# Interface substitutions in a minibinder against *Allosphingosinicella* heme oxygenase

The starting design is a 75-residue minibinder that sits against a mostly helical surface of heme oxygenase from *Allosphingosinicella*. All structures here are models, and each effect on binding is calculated rather than measured.

Target sequence: MSTRAALRARTAEEHERVDALFGRFDLASEDGYRGFLAAQAGAFLPIEEALDAAGIGDLVPDWHERRRGDALRADLSRLGVAIPDGAHPVFAGEADVLGALYVLEGSRLGGSLLKKSIQADFPRAFLDAPQPPGAWRKLLALIDVTLNRPDQTDRAVEAACMVFGAFESSGARVLELGRA

Starting binder: GFDEKAKEIAEILKKDAYAAFEELMKIDSVDDKAEVLAKVIRRSTTQNSLSLLYVLRQSDDENAEKIIDKALDLL

Structure prediction before any mutation:
């Protein structure tokens, strides 16, 4: 089984939980959209920072074109939303880095669908952030070429699960605060 | 027509995203696939739509990203 296939198969339950959780935000409302972006930020920003710290640019040549953290910070600023505190992981190698990036880049598809629901005047730099042509397929190819041993596959899956877990924790926290 | 095909695929999608993907891929052209896919998305929950989109994106089909992008543009 290729690492790309293992990532998909072995993170499916975590992915479903995160999709279900983030689907609870009412993106047509300003409060729902604020909550959605805050929940994204609580995981996305510390994970992107950890990828930067791990030297991801040496491994992923188009990393600069994939970064979305500054777009997300700009949207939060325009919405008057404080950047929430989140766990800062440490990525120790290529498998960790690519497993984490798989989840961040995989989230773009969900974002592209969900942005059809937001009001036209909402700041949407994060959801509209461009990616290089063929970015997803290039990432999958890099994953399979770089991570071709079972131990590397296991490390990538573990990192991806941790990243999904971070999104789940951030989303749950934001939804709980909105109820209070 | 495309409305009936989309209705059929949307019903399959409630149970099995891979089966829905297989039915979608029987459609001949990229443009027709995208048109039907957009109609399936409109008839489905966001979560079911995402599961189909993920299966398509993970497939070996060289046109997968093009089909997805065209379908999203039709929404």
């Amino acid at each position: 089984m290729s690492t790309r296939a293992a990532l998909r198969a072995r993170t499916a339950e975590e992915h479903e939980r995160v999709d279900a959780l983030f689907g609870r935000f009412d993106l047509a409302s300003e409060d729902g959209y604020r909550g959605f972006l805050a929940a994204q930020a609580g995981a996305f920003l510390p994970i992107e920072e950890a990828l930067d710290a791990a030297g991801i640019g040496d491994l992923v040549p188009d990393w600069h074109e994939r970064r979305r953290g500054d777009a997300l910070r700009a949207d939060l600023s325009r919405l008057g939303v404080a950047i929430p505190d989140g766990a800062h992981p440490v990525f120790a190698g290529e498998a960790d880095v690519l497993g984490a990036l798989y989840v961040l880049e995989g989230s773009r598809l969900g974002g592209s669908l969900l942005k059809k629901s937001i009001q036209a005047d909402f700041p949407r730099a994060f959801l509209d952030a461009p990616q290089p042509p063929g970015a997803w397929r290039k990432l999958l190819a890099l994953i399979d070429v770089t991570l071709n041993r079972p131990d590397q596959t296991d490390r990538a899956v573990e990192a991806a699960c941790m990243v999904f877990g971070a999104f789940e924790s951030s989303g749950a926290r934001v939804l709980e605060l909105g109820r209070a | 027509g495309f409305d009936e095909k989309a209705k059929e695929i949307a019903e399959i999608l409630k149970k099995d995203a891979y089966a829905a993907f297989e039915e979608l891929m029987k459609i001949d052209s990229v443009d027709d696939k995208a048109e039907v896919l957009a109609k399936v998305i409109r008839r489905s929950t966001t979560q079911n739509s995402l599961s189909l989109l993920y299966v398509l994106r993970q497939s070996d089909d060289e046109n997968a990203e093009k089909i997805i992008d065209k379908a999203l543009d039709l929404l």

Binder helix 4 supplies Leu50, Leu53, Tyr54, Arg57 and Gln58 to the interface. The following loop hydrogen-bonds through its backbone to target Arg137, while binder Leu72, in helix 5, and Leu75 lie near target Lys116. Each design modifies the incumbent, the best sequence so far.

## R57D

Binder Arg57 hydrogen-bonds to the backbone of target Gly106 and lies against Leu109 and Trp136. The R57D variant, set against the incumbent, is predicted to be a far weaker binder. No reliable binding mode emerges. Aspartate is probably too short to cover these residues, and it cannot donate the hydrogen bond.

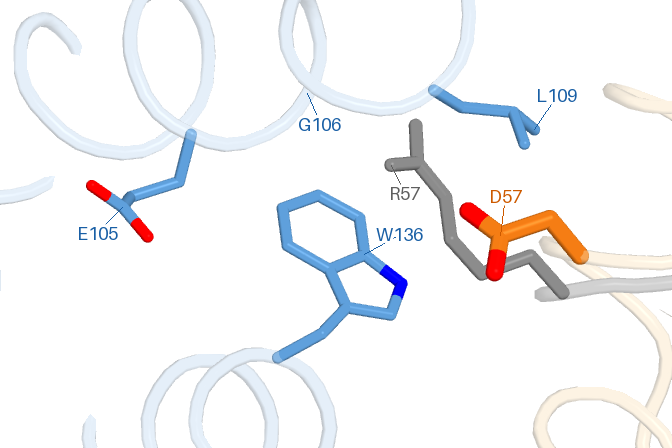
R57D near target Gly106, Leu109 and Trp136, with the old side chain gray, the new one orange and target residues blue. The close-ups each come from a single predicted structure, whose polar contacts are dashed; the text goes by what most predictions agree on, which may be fewer bonds.

## R57E/L72Y

Arg57 is replaced together with Leu72, which contacts target Leu113 and hydrogen-bonds through its backbone to Lys116. R57E/L72Y is likely a large setback. The model cannot place this binder with confidence. Either the charge reversal or the bulky ring could be responsible.

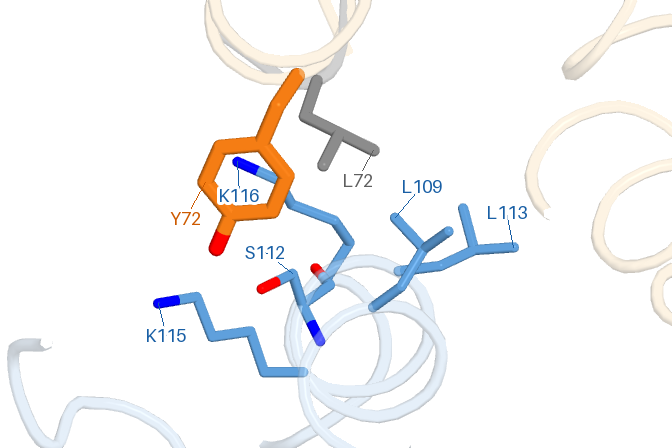
L72Y near target Ser112, Leu113 and Lys116, with the variant laid onto the earlier design's pose.

## L72A

Leu72, the neighbor of target Leu113, is now shortened on its own. The sequence containing L72A is expected to bind much more loosely. Its placement is again uncertain. Alanine retains the backbone that bonds to target Lys116, so the lost hydrophobic bulk is the likelier cause.

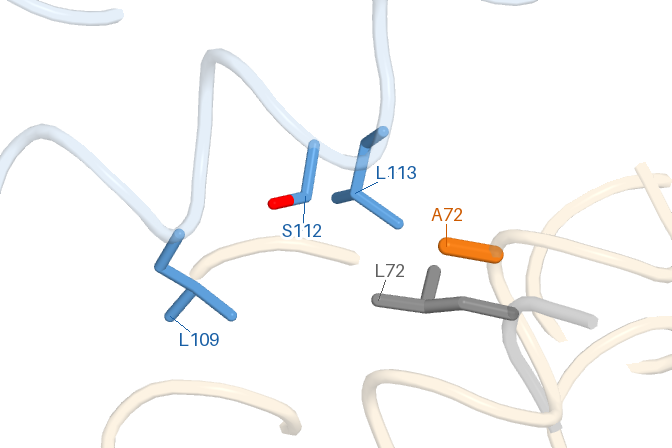
L72A near target Leu109, Ser112 and Leu113.

## L50H

Binder Leu50 also rests against target Leu113. In the prediction, the L50H variant performs worse than the incumbent. His50 touches target Leu109 and Leu113, and binder Ile41, Ser49 and Leu53 gain contact with Leu113. However, Leu72 loses its contacts, and binder Tyr54 loses its hydrogen bond to target His15. The polar ring seems to shift the binder on this hydrophobic patch.

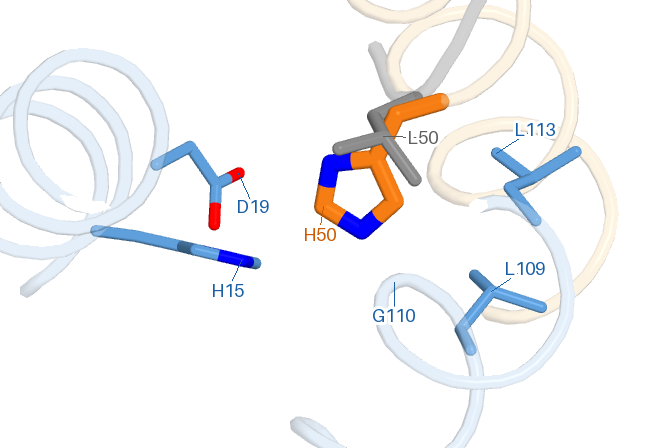
L50H near target Leu109, Gly110 and Leu113.

## R57L/Q58E

This design replaces Arg57, the partner of target Gly106, and Gln58, which touches target Arg8 and hydrogen-bonds to Tyr102. The R57L/Q58E variant is a weaker predicted binder than the incumbent.

Leu57 still meets target Leu109 and Trp136 but cannot bond to Gly106, which binder Tyr54 does instead. Glu58 keeps the Tyr102 bond, forms a salt bridge with Arg8 and reaches Leu140. Elsewhere, binder Leu53 leaves target Leu109 and the Leu72–Lys116 bond disappears. Losing arginine may outweigh the new salt bridge, although the substitutions cannot be separated.

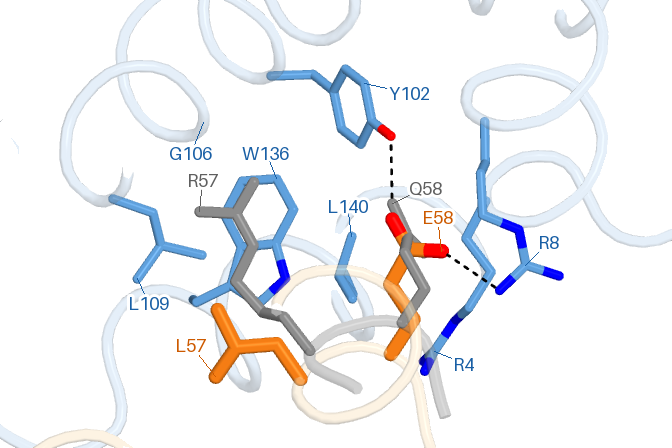
R57L/Q58E near target Arg8, Tyr102, Gly106 and Trp136.

## Y54R

Binder Tyr54 hydrogen-bonds to target His15 and also contacts Asp19 and Leu109. Y54R is likely a wash for binding, and the incumbent stays. Arg54 remains against His15 and forms a salt bridge with Asp19, while binder Ile68 picks up Leu109. These gains plausibly offset the lost ring and hydrogen bond.

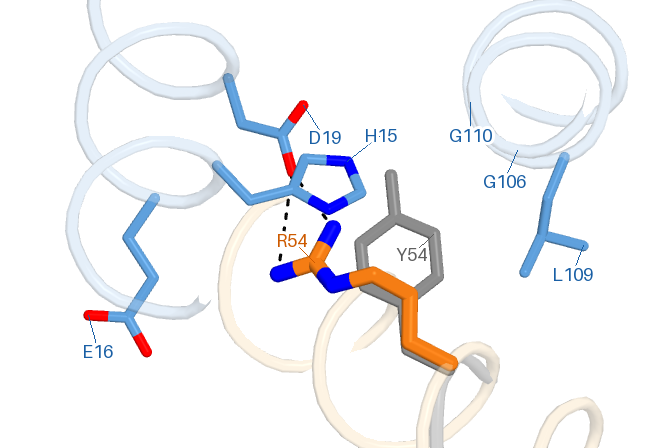
Y54R near target His15, Asp19 and Leu109.

## V55I

Binder Val55, in helix 4, has no persistent contact with the target. The sequence containing V55I is expected to bind about as tightly as the incumbent and is not retained. Ile55 only grazes target Arg8, so the extra carbon probably buries little surface.

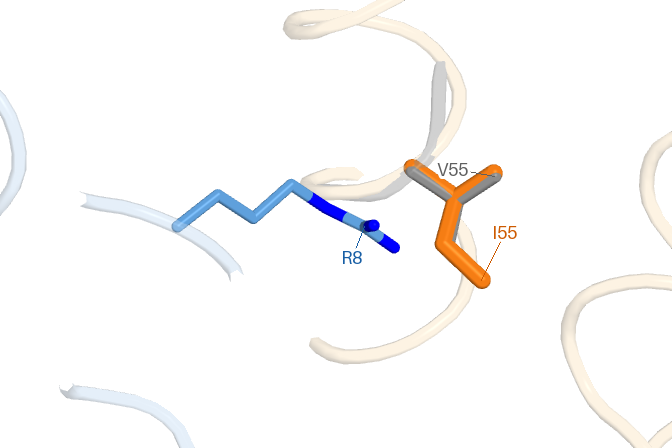
V55I near target Arg8.

## Q58D

Gln58, which meets target Arg8 and Tyr102, is now changed alone. The Q58D variant is modelled to perform better and becomes the incumbent. Asp58 forms a salt bridge with Arg8 and hydrogen-bonds to Trp136 in place of Tyr102. Binder Glu65 also gains a hydrogen bond to the backbone of target Gly134. A short acidic side chain appears to satisfy both arginine and tryptophan while letting helix 5 settle against the target loop.

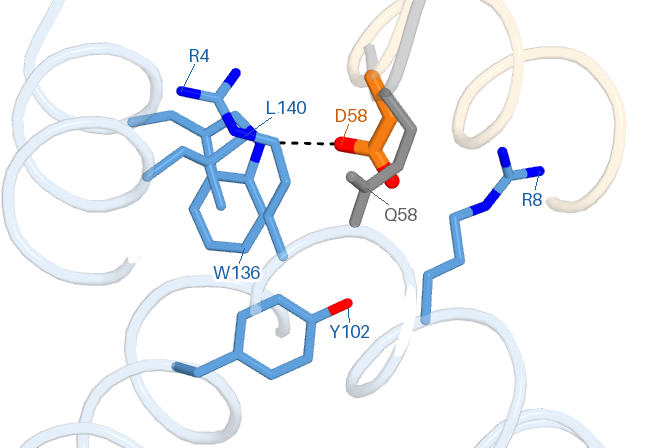
Q58D near target Arg8, Tyr102 and Trp136.

## V55K

In the new incumbent, Val55 just brushes target Arg8. The V55K variant is predicted to be a roughly equivalent binder and is set aside. Lys55 makes no lasting contact. Its flexible side chain can presumably turn away from the like charge at little cost.

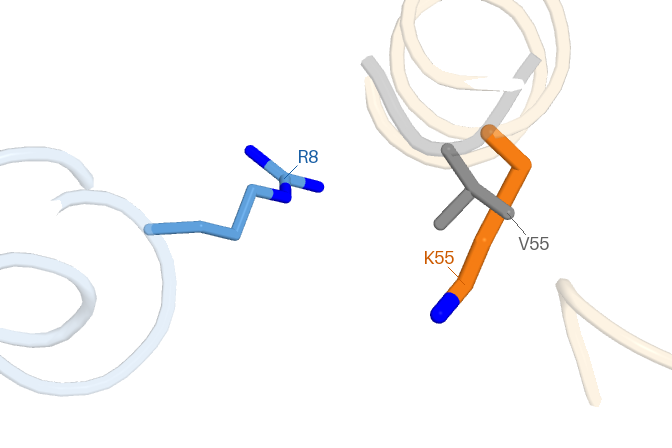
V55K near target Arg8.

## L53I/R57M

Binder Leu53 and Arg57 both contact target Leu109, and Arg57 also engages Gly106 and Trp136. L53I/R57M is likely a major setback. No dependable complex is obtained. Methionine offers length without arginine's hydrogen-bond donors, but the branching of isoleucine next to the helix backbone may also contribute.

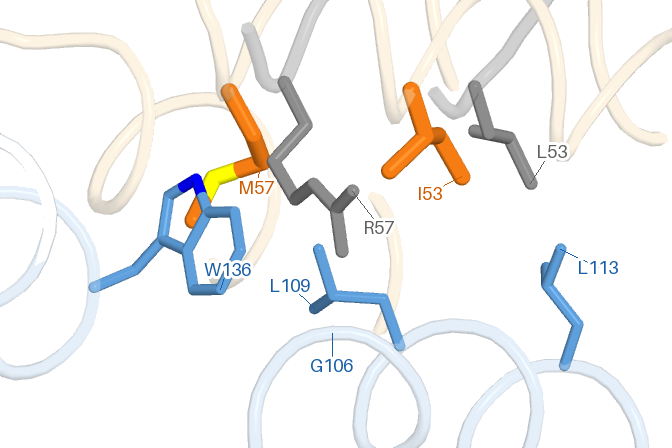
L53I/R57M near target Gly106, Leu109 and Trp136.

## E62K

Glu62, in the binder loop, has marginal contact with target Arg137. The sequence containing E62K binds with essentially unchanged predicted tightness and is not carried forward. Lys62 finds no stable partner, suggesting that this position is too peripheral for its charge to matter.

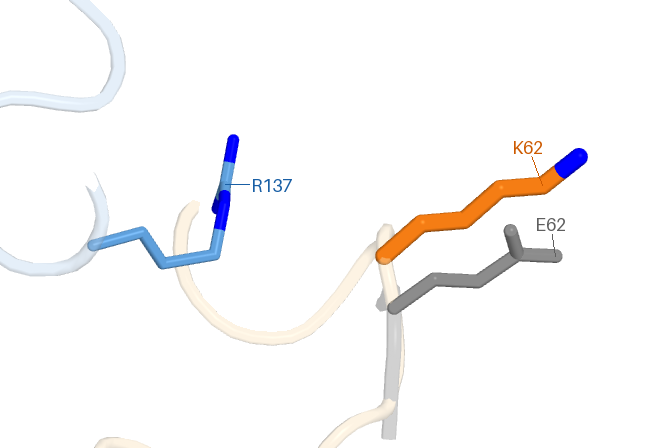
E62K near target Arg137.

## L72E

Leu72 still lies against target Leu113 and bonds to Lys116. The L72E variant is computed to perform far worse than the incumbent. Glu72 gives up both contacts and hydrogen-bonds to target Ser112, while binder Leu53 gains contact with Leu113. As with alanine, the loss of leucine's hydrophobic packing probably dominates.

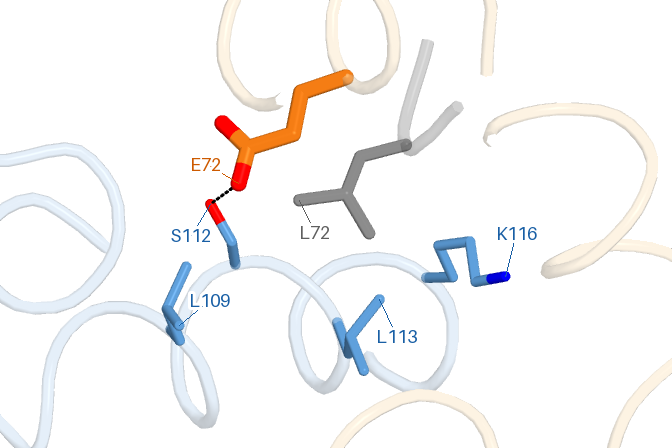
L72E near target Ser112, Leu113 and Lys116.

## D58L

Binder Asp58 holds the salt bridge to target Arg8 and the hydrogen bond to Trp136. The D58L variant is a much weaker predicted binder than the incumbent. Leu58 touches Arg8, Trp136 and Leu140 without bonding to them, and binder Glu65 loses its bond to target Gly134. Nonpolar contact seems a poor replacement for these polar interactions.

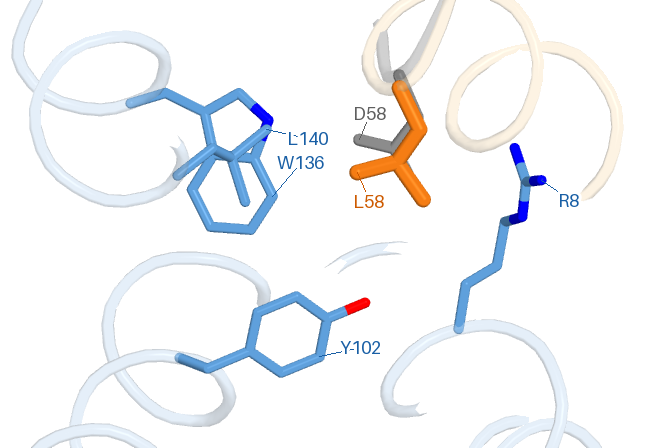
D58L near target Arg8, Trp136 and Leu140.

## Q47L/V55E

Binder Gln47 and Val55 only skim target Glu16 and Arg8, respectively. Q47L/V55E is likely an improvement, and both substitutions enter the incumbent. Leu47 settles against target Asp19 and Ala20, while Glu55 forms a salt bridge with Arg8 alongside Asp58. Added packing and charge pairing could each help, but neither substitution is tested alone.

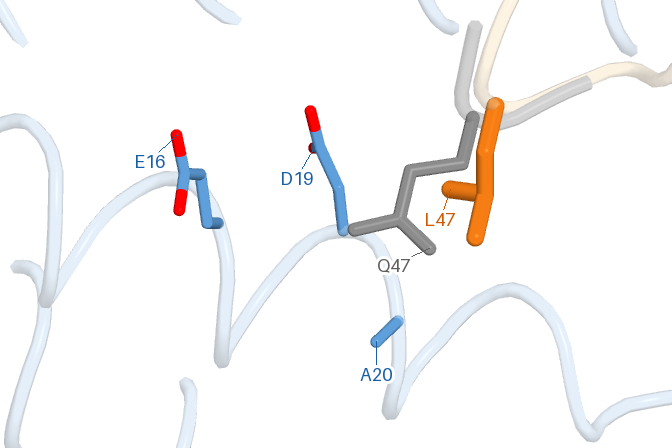
Q47L near target Glu16, Asp19 and Ala20.

## D58M

Asp58 remains bonded to target Arg8 and Trp136 in the updated incumbent. The sequence containing D58M is expected to bind far more loosely. Met58 lies against Arg8, Tyr102 and Trp136, and binder Arg57 gains hydrogen bonds with target Glu105 and Trp136. However, binder Tyr54 loses a bond to target Asp19, and Glu65 loses its bond to Gly134. Even with Glu55 present, a nonpolar residue apparently cannot stand in for aspartate.

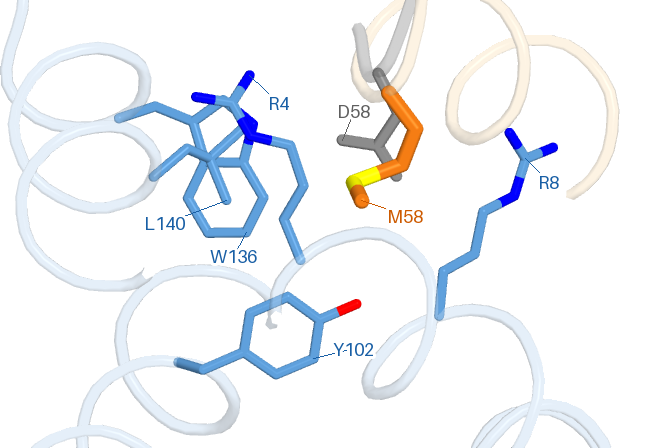
D58M near target Arg8, Tyr102 and Trp136.

## E35R/D58E

Glu35, in binder helix 3, has no consistent target contact, whereas Asp58 engages target Arg8 and Trp136. The E35R/D58E variant is predicted to perform far worse than the incumbent. Arg35 likewise stays clear of the target. Glu58 keeps the Trp136 bond and touches Arg8, but the salt bridge and the Glu65–Gly134 bond are lost. The extra methylene probably misplaces the carboxylate, although an indirect effect of E35R cannot be excluded.

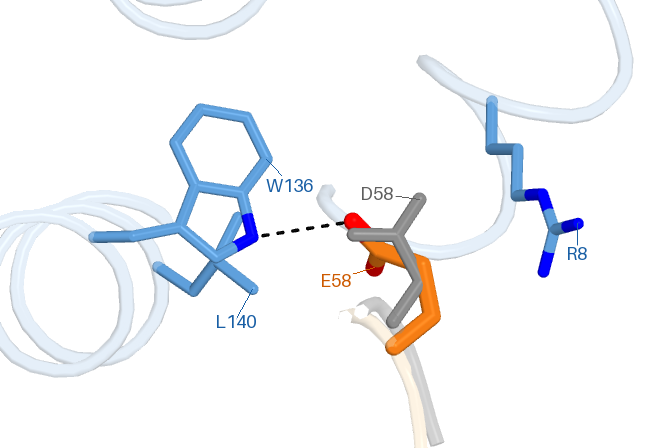
D58E near target Arg8, Trp136 and Leu140.

## Final design: Q47L/V55E/Q58D

The best design has a confidently modelled interface and is predicted to bind far better than the starting sequence.

Final binder: GFDEKAKEIAEILKKDAYAAFEELMKIDSVDDKAEVLAKVIRRSTTLNSLSLLYELRDSDDENAEKIIDKALDLL

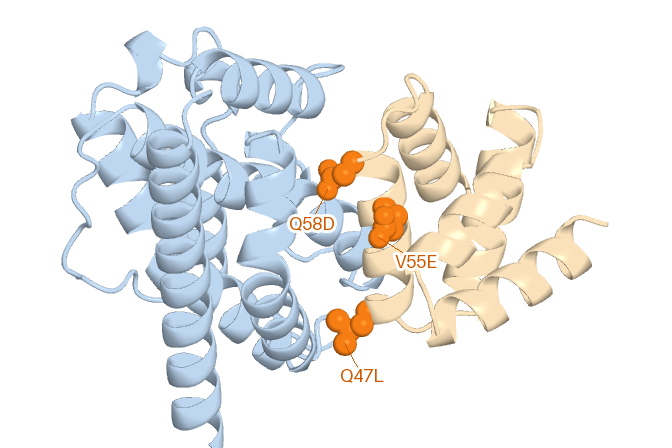
The final complex, with the target pale blue, the binder pale orange and side chains that differ from the start as orange spheres.

## What the predictions favor

The predictions favor hydrophobic cover for target Leu109 and Leu113, supplied by binder Leu50, Leu53 and Leu72. Histidine at 50 and alanine or glutamate at 72 are best avoided. Binder position 57 favors arginine, which can lie along target Leu109 and Trp136 while bonding to the Gly106 backbone. Every design lacking it fares worse, though only aspartate is tested alone.

Beside target Arg8 and Trp136, the models prefer aspartate at binder position 58, where it is accompanied by the bond from binder Glu65 to target Gly134. Leucine and methionine are disfavored there, and glutamate probably is too. Binder position 54 accepts tyrosine or arginine, both able to make polar contacts around target His15 and Asp19. At the margins, position 62 tolerates charge reversal, while Leu47 and Glu55 are favored as a pair, adding packing at target Asp19 and Ala20 and a further acidic partner for Arg8.